Side-chain swaps in a minibinder against an Spx/MgsR family regulator

The target was an Spx/MgsR family RNA polymerase-binding regulatory protein from Alphaproteobacteria. Its site was a patch of loops and neighbouring helices, addressed by a helical minibinder of 76 residues. All structures and outcomes here came from prediction, and none was measured at the bench.

Target sequence: MLKMFGLKKCSTCQKAMGYLDEKRKAYHFSDVKEDELSKDQVAKWSKALGGWEKMINRAGYTWRGLPKAETENLTEAKAVTLALKNPSLIRRPLIEHKDGSVTVGFSEKVRGFIG

Starting binder: SNLSLEERLELLKEEYREELGDLFEEAIKAAKAMEPDRQDDMEDLVDEIEKAAKNGDKKAVEKLVKEFIEVAKKLQ

The two are predicted to dock like this:
């Protein structure tokens, strides 16, 4: 079963859920602000994506509002802690696929991967 | 089912055509020049612009659109 993480009101998340519904693909959606994320889960996502830079949205509104001391010189451990404190930093939708791979966003490449 | 980033900015441009039309045109141009997979990263900033628009806060709309343009140009 495909697992999707994001925010209920995020338009890209809504597009992704609509696509899966139309394709009649089974999935479970978790809202990262309503459901608790574990440190181990976020660390695994970062590793699967190839590093925190692939997981953390640095273009968006939340990142721009953070103190520079919190965002500079990030390590994997610091980035995981920051994402747990600010779940909206995690690029969304974050998808755990049936084969154990992880993707972020809902580009045509991700849609092609799902089929 | 959901509008693209560009379509959302076009709707806002029509709402603010007389006062901020040129600014929104610049934002739309910047969105079109962005890498396609980076547009998803900018959605929460457009959400904030739409929220400010619903509140009738034109100064906030103008400020946030300028921020959108600045960030989008860095992502080209």
């Amino acid at each position: 079963m495909l697992k999707m993480f994001g925010l209920k009101k995020c338009s890209t998340c809504q597009k992704a859920m609509g696509y899966l519904d139309e394709k009649r693909k089974a999935y479970h959606f978790s809202d990262v602000k309503e459901d608790e994320l574990s440190k181990d889960q976020v660390a695994k996502w970062s590793k699967a994506l190839g590093g925190w830079e692939k997981m953390i949205n640095r273009a968006g509104y939340t990142w721009r509002g953070l103190p520079k001391a919190e965002t500079e010189n990030l390590t994997e451990a610091k980035a995981v802690t920051l994402a747990l404190k600010n779940p909206s930093l995690i690029r969304r939708p974050l998808i755990e696929h049936k084969d154990g791979s992880v993707t972020v966003g809902f580009s045509e490449k991700v849609r092609g991967f799902i089929g | 089912s959901n509008l693209s980033l560009e379509e959302r900015l076009e709707l806002l441009k029509e709402e603010y055509r007389e006062e901020l039309g040129d600014l929104f045109e610049e934002a739309i141009k910047a969105a079109k020049a962005m890498e396609p997979d980076r547009q998803d990263d900018m959605e929460d900033l457009v959400d904030e612009i739409e929220k400010a628009a619903k509140n009738g806060d034109k100064k906030a709309v103008e400020k946030l659109v300028k921020e959108f343009i600045e960030v989008a140009k860095k992502l080209q």

In the starting model, the binder's second helix lay along target Ser11, Thr12, the stretch from Asn57 to Tyr61, and Arg91, while its third helix reached Ala59, Tyr61 and Arg64. A script chose the swaps, and each round was compared with the reference, the best design up to that point.

Round 1. Glu48Leu, in the binder's second helix, lowered predicted affinity. The glutamate had rested against target Tyr61, whereas the variant could not be placed on the target with confidence. Leucine can suit an aromatic neighbour, so the loss suggested that this position needed more than a greasy surface.

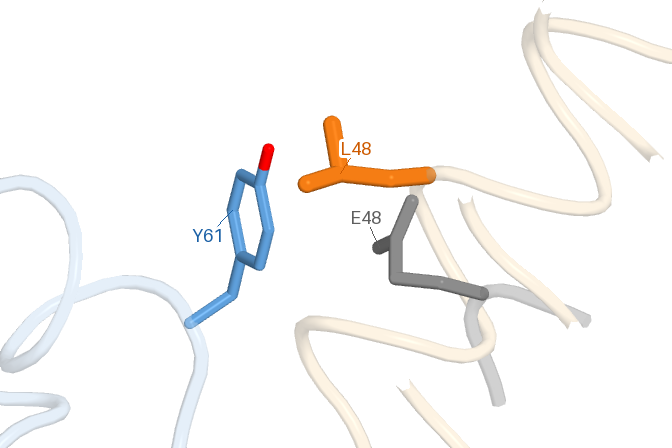
Glu48Leu beside target Tyr61, with the old side chain in gray, the new one in orange and target residues in blue. Here and below, any dashes link polar atoms that lie close in one sampled model; a bond that most other predictions lack is treated as absent in the text.

Round 2. With Leu3Phe, Asp41Ser and Glu67Arg, the modelled interface deteriorated. Binder Leu3, in the opening loop, had only grazed target Lys15, but Asp41 in the second helix and Glu67 in the third had formed salt bridges with target Arg91 and Arg64. No reliable pose emerged. Removing one acid and reversing the other's charge plausibly hurt against these arginines.

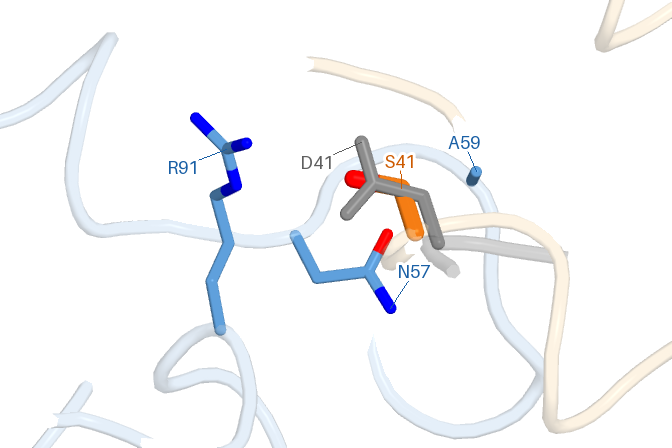
Asp41Ser with target Asn57, Ala59 and Arg91.

Round 3. Asp41Ser, Asp44Thr and Glu48Phe, all in the second helix, gave a design expected to be a weaker binder. Asp44 had lain against target Gly60 and Tyr61 and hydrogen-bonded to the latter's backbone. The variant lacked all of these acids and its placement was uncertain, so no single swap could be blamed.

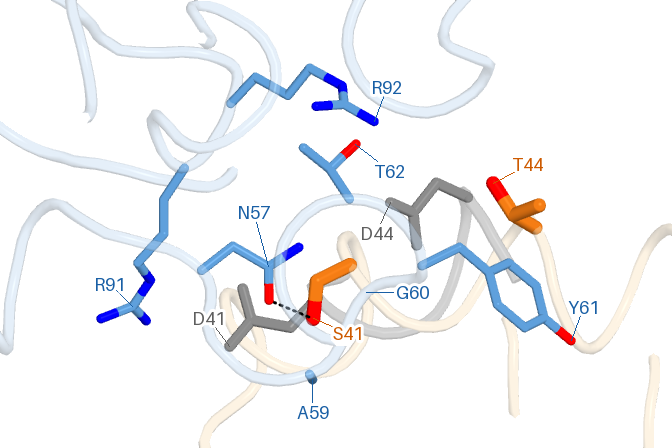
Asp41Ser and Asp44Thr with target Asn57, Gly60, Tyr61, Arg91 and Arg92.

Round 4. The combination of Leu3Gln, Asp47Leu and Glu48Arg was predicted to bind more weakly. Binder Leu3 had contributed little, and Asp47 in the second helix had no steady partner, leaving Glu48 as the clearest contact altered. Arginine there may have been unwelcome on a basic surface, but there was no trustworthy pose to check.

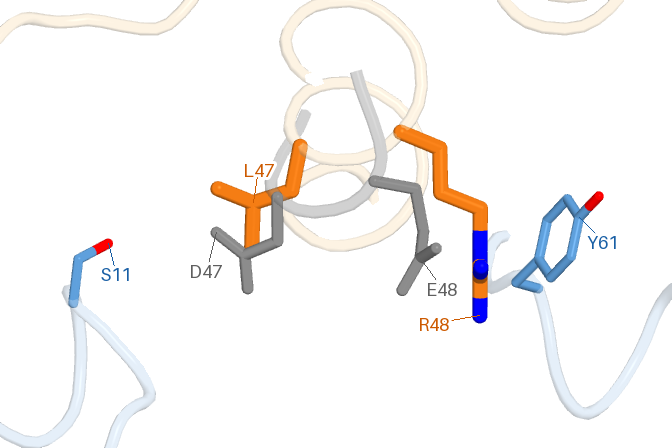
Glu48Arg and Asp47Leu with target Ser11 and Tyr61.

Round 5. After Ser4His, Asp41Tyr and Glu48Gly, predicted affinity decreased. Binder Ser4, in the opening loop, had made no lasting contact. Tyrosine could not replace Asp41's salt bridge to target Arg91, and glycine, a poor helix former, left no side chain to meet target Tyr61. Either might explain why the variant found no settled position.

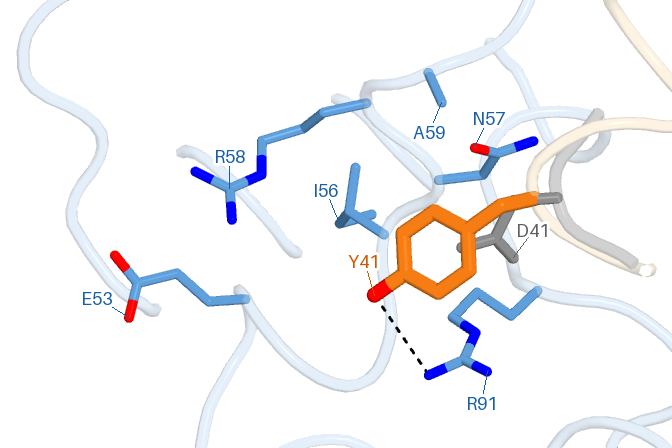
Asp41Tyr with target Asn57, Arg58, Ala59 and Arg91.

Round 6. Asp44Trp, Glu70Thr and Leu75Phe made the modelled interface deteriorate. In the third helix, Glu70 had paired with target Arg64 and Leu75 had brushed Ala59. The new pose was too uncertain to read, though tryptophan was probably an awkward substitute for a small acid bonded to the target backbone.

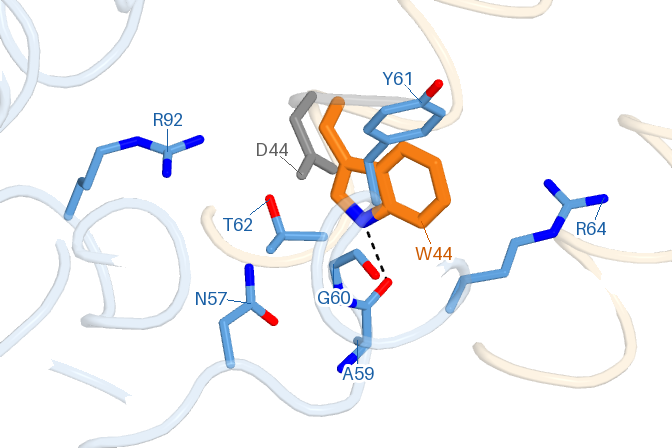
Asp44Trp with target Gly60, Tyr61, Arg64 and Arg92.

Round 7. With Asp41Leu, Met42Phe and Leu45Trp, all in the second helix, predicted affinity increased greatly. Leu41 gave up the salt bridge but kept the backbone hydrogen bond to target Asn57 and lay against Asn57, Ala59 and Arg91. Phe42 covered Ala59, as methionine had. Where Leu45 had only skimmed target Tyr61, Trp45 met Gly60, Tyr61 and Arg64 and hydrogen-bonded to the Ala59 backbone.

Binder Asp40 lost its hydrogen bond to the Phe106 backbone but paired with target Arg91, perhaps compensating for the missing acid. Binder Asp37 also bonded to Arg91, and Arg38 no longer sat near that like charge. Credit could not be divided among the swaps, and all went into the new reference.

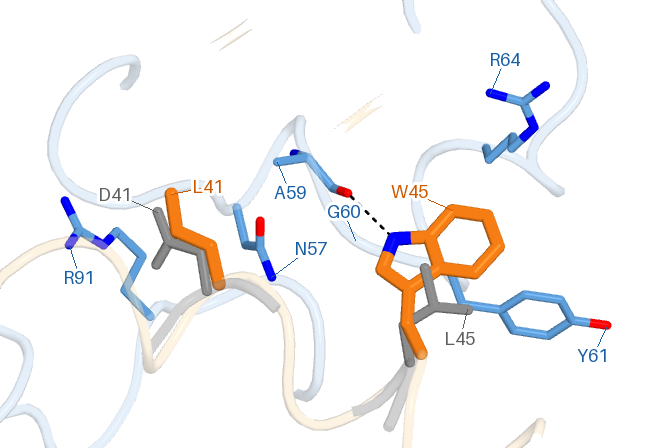
Asp41Leu and Leu45Trp with target Asn57, Ala59, Gly60, Tyr61, Arg64 and Arg91.

Round 8. Glu48Gln, Leu64Phe and Glu67Arg yielded a design expected to be a much weaker binder. Gln48 and third-helix Phe64 still touched target Tyr61, as their predecessors had. Arg67, however, put a positive charge beside target Arg64, and binder Glu70 lost its salt bridge to that residue. Repulsion was a likely contributor.

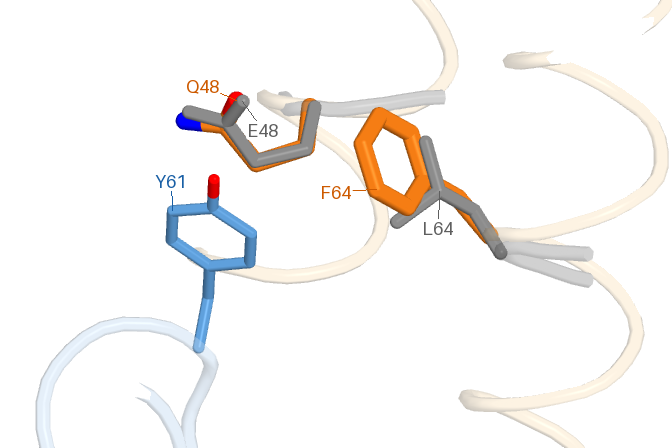
Glu48Gln and Leu64Phe with target Tyr61.

Round 9. Lys29Arg, Leu41Asp and Trp45Leu improved the modelled interface. The last two restored starting residues: Asp41 regained its salt bridge with target Arg91, while Leu45 kept only the contact with Arg64. Position 29, in the first helix, had no steady target contact before or after. Binder Asp37 gained hydrogen bonds to target Ser107 and Ser1 gained one to Lys15, although Glu48 and Leu64 left Tyr61.

This became the reference, differing from the start only by Lys29Arg and Met42Phe. Leu41 and Trp45 were therefore dispensable, which pointed to Phe42 as the useful part of round 7, though it was never tested alone.

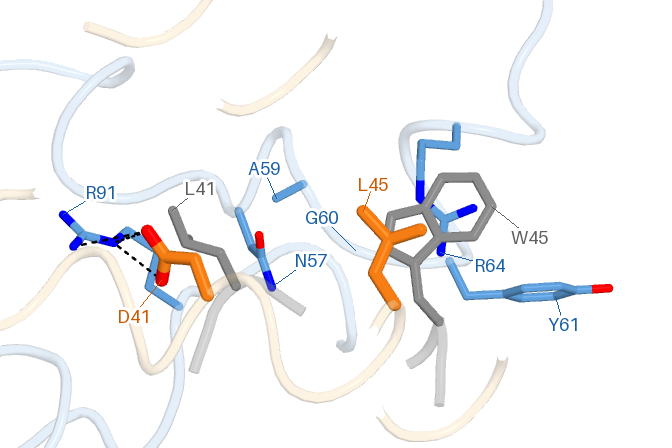
Leu41Asp and Trp45Leu with target Asn57, Ala59, Tyr61, Arg64 and Arg91.

Round 10. Predicted affinity fell sharply with Asp41Phe, Phe42Tyr and Glu48Trp. The swaps removed the acids paired with target Arg91 and, in this reference, Arg64, and added a hydroxyl to the ring covering Ala59. No dependable pose remained. Lost charge pairing and added bulk were both possible causes.

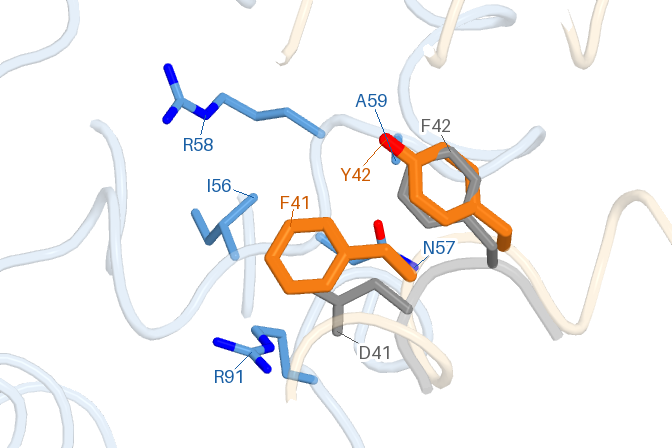
Asp41Phe and Phe42Tyr with target Asn57, Arg58, Ala59 and Arg91.

Round 11. A variant carrying Asp37Asn, Asp40Pro and Glu43Lys in the second helix was predicted to bind far more weakly. Asn37 traded hydrogen bonds with target Ser107 for ones with Arg91 and Val104. Pro40 lost the aspartate's bond to the Phe106 backbone and scarcely reached Thr12, while Lys43 only grazed Ser11. Binder Asp44 also lost its salt bridge to target Arg92. Reduced negative charge and a helix strained by proline could both have mattered.

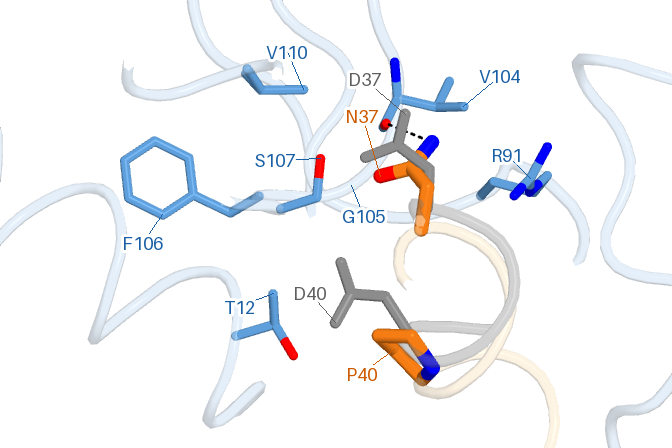
Asp37Asn and Asp40Pro with target Thr12, Arg91, Val104, Phe106 and Ser107.

Round 12. Under Asp41His, Asp44Thr and Glu48Gln, the modelled interface deteriorated badly. These acids had formed salt bridges with target Arg91, Arg92 and Arg64, respectively. Their replacements were polar, yet the binder could not be confidently positioned, suggesting that hydrogen-bonding ability did not substitute for charge.

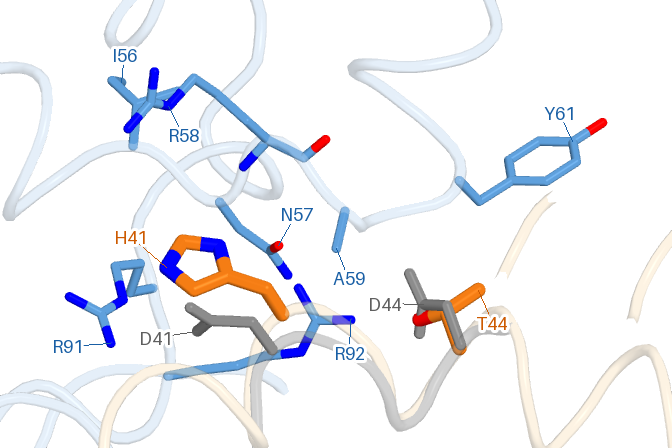
Asp41His and Asp44Thr, with the variant laid onto the earlier design's pose, beside target Asn57, Tyr61, Arg91 and Arg92.

Round 13. Leu3Ile left predicted affinity about the same. The opening loop lost its backbone hydrogen bond to target Lys15, binder Asp37 took over from Asp40 in bonding to the Phe106 backbone, and Asp44 parted from Arg92. The loop contact thus seemed to matter little, and the reference kept Leu3.

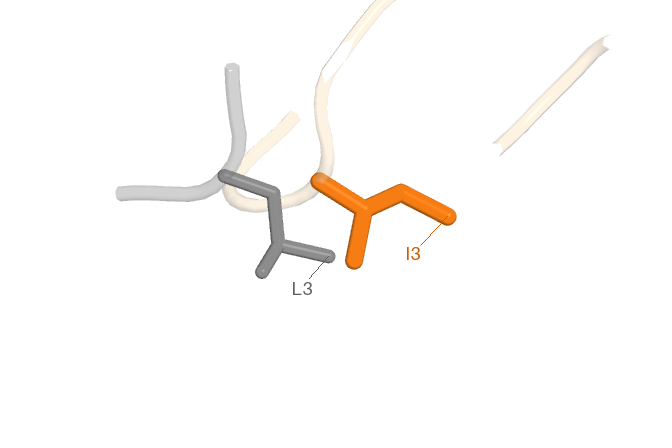
Leu3Ile, with no target residue close enough to be drawn.

Round 14. With Asp37His, Glu43Gly and Leu75Gln, the design was expected to be a far weaker binder. Asp37 had hydrogen-bonded to target Ser107, Glu43 had sat lightly by Ser11 and Thr12, and Leu75 had leaned on Arg58. The variant had no credible pose, and the cost could have come from any of these sites or from glycine loosening the helix.

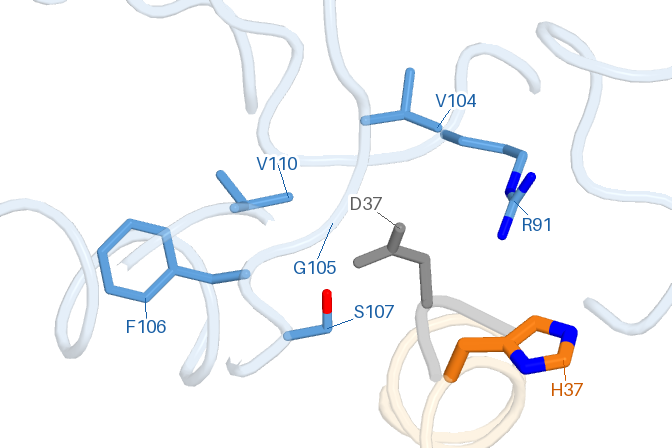
Asp37His with target Arg91, Gly105, Phe106 and Ser107.

Round 15. Asp41Glu alone caused a large decrease in predicted affinity. Glutamate still touched target Asn57 and Arg91 and bonded to the Arg58 backbone, but it lost the Arg91 salt bridge and the backbone hydrogen bond to Asn57. Binder Asp40 paired with Arg91 and left Thr12, and Asp37 let go of Ser107. Since the charge was unchanged, and leucine had been tolerated here in round 7, the extra reach probably disturbed the fit.

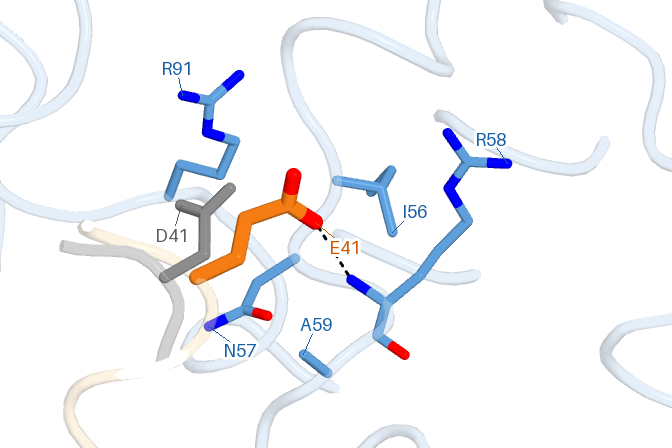
Asp41Glu with target Asn57, Arg58, Ala59 and Arg91.

Round 16. Ala31Tyr, in the first helix, was predicted to bind more tightly. Neither side chain made steady contact with the target. Elsewhere, binder Glu43 reached target Cys10 and Glu48 returned to Tyr61, while the bonds from Ser1 to Lys15 and from Asp37 to the Ser107 backbone disappeared. These shifts did not clearly explain the gain, which may have arisen from packing within the binder. The swap was kept.

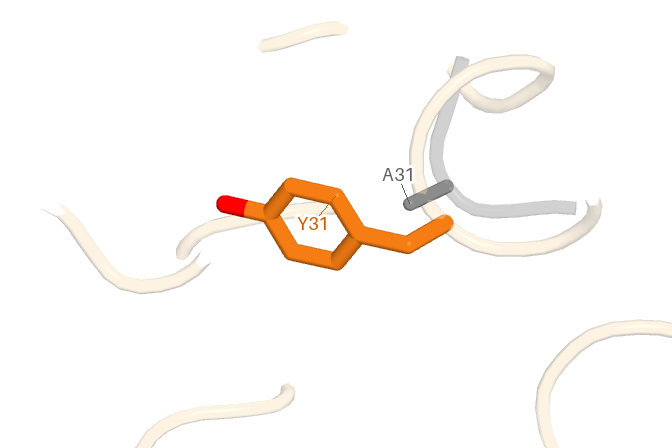
Ala31Tyr, with no target residue near enough to be drawn.

The round 16 design was the best overall. It carried Lys29Arg, Ala31Tyr and Met42Phe, had a confidently modelled interface, and was predicted to bind far more tightly than the start.

Final binder: SNLSLEERLELLKEEYREELGDLFEEAIRAYKAMEPDRQDDFEDLVDEIEKAAKNGDKKAVEKLVKEFIEVAKKLQ

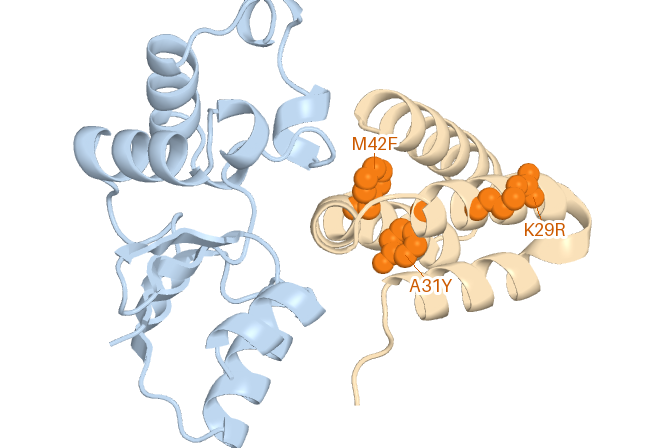
The final complex, with the target in pale blue, the binder in pale orange and the side chains that differ from the start as orange spheres.

Against this target, the predictions favored an acidic second helix facing the arginines: Asp41 to target Arg91, Asp44 to Arg92 and the Tyr61 backbone, and Glu48, joined by third-helix Glu67, to Arg64. Binder Asp37, Asp40 and Glu43 supplied hydrogen bonds to target Ser107, the Phe106 backbone, and Ser11 and Thr12, respectively. Nonpolar side chains suited the rest, with Phe42, Val71 and Leu75 around target Ala59 and Leu45 against Arg64. Tyrosine was favored at binder position 31, away from the interface.

The predictions disfavored lengthening Asp41 to glutamate and replacing Glu48 with leucine. On the less certain evidence of combined swaps, they also argued against positive charge near target Arg64, proline or glycine in the second helix, and stripping several acids at once.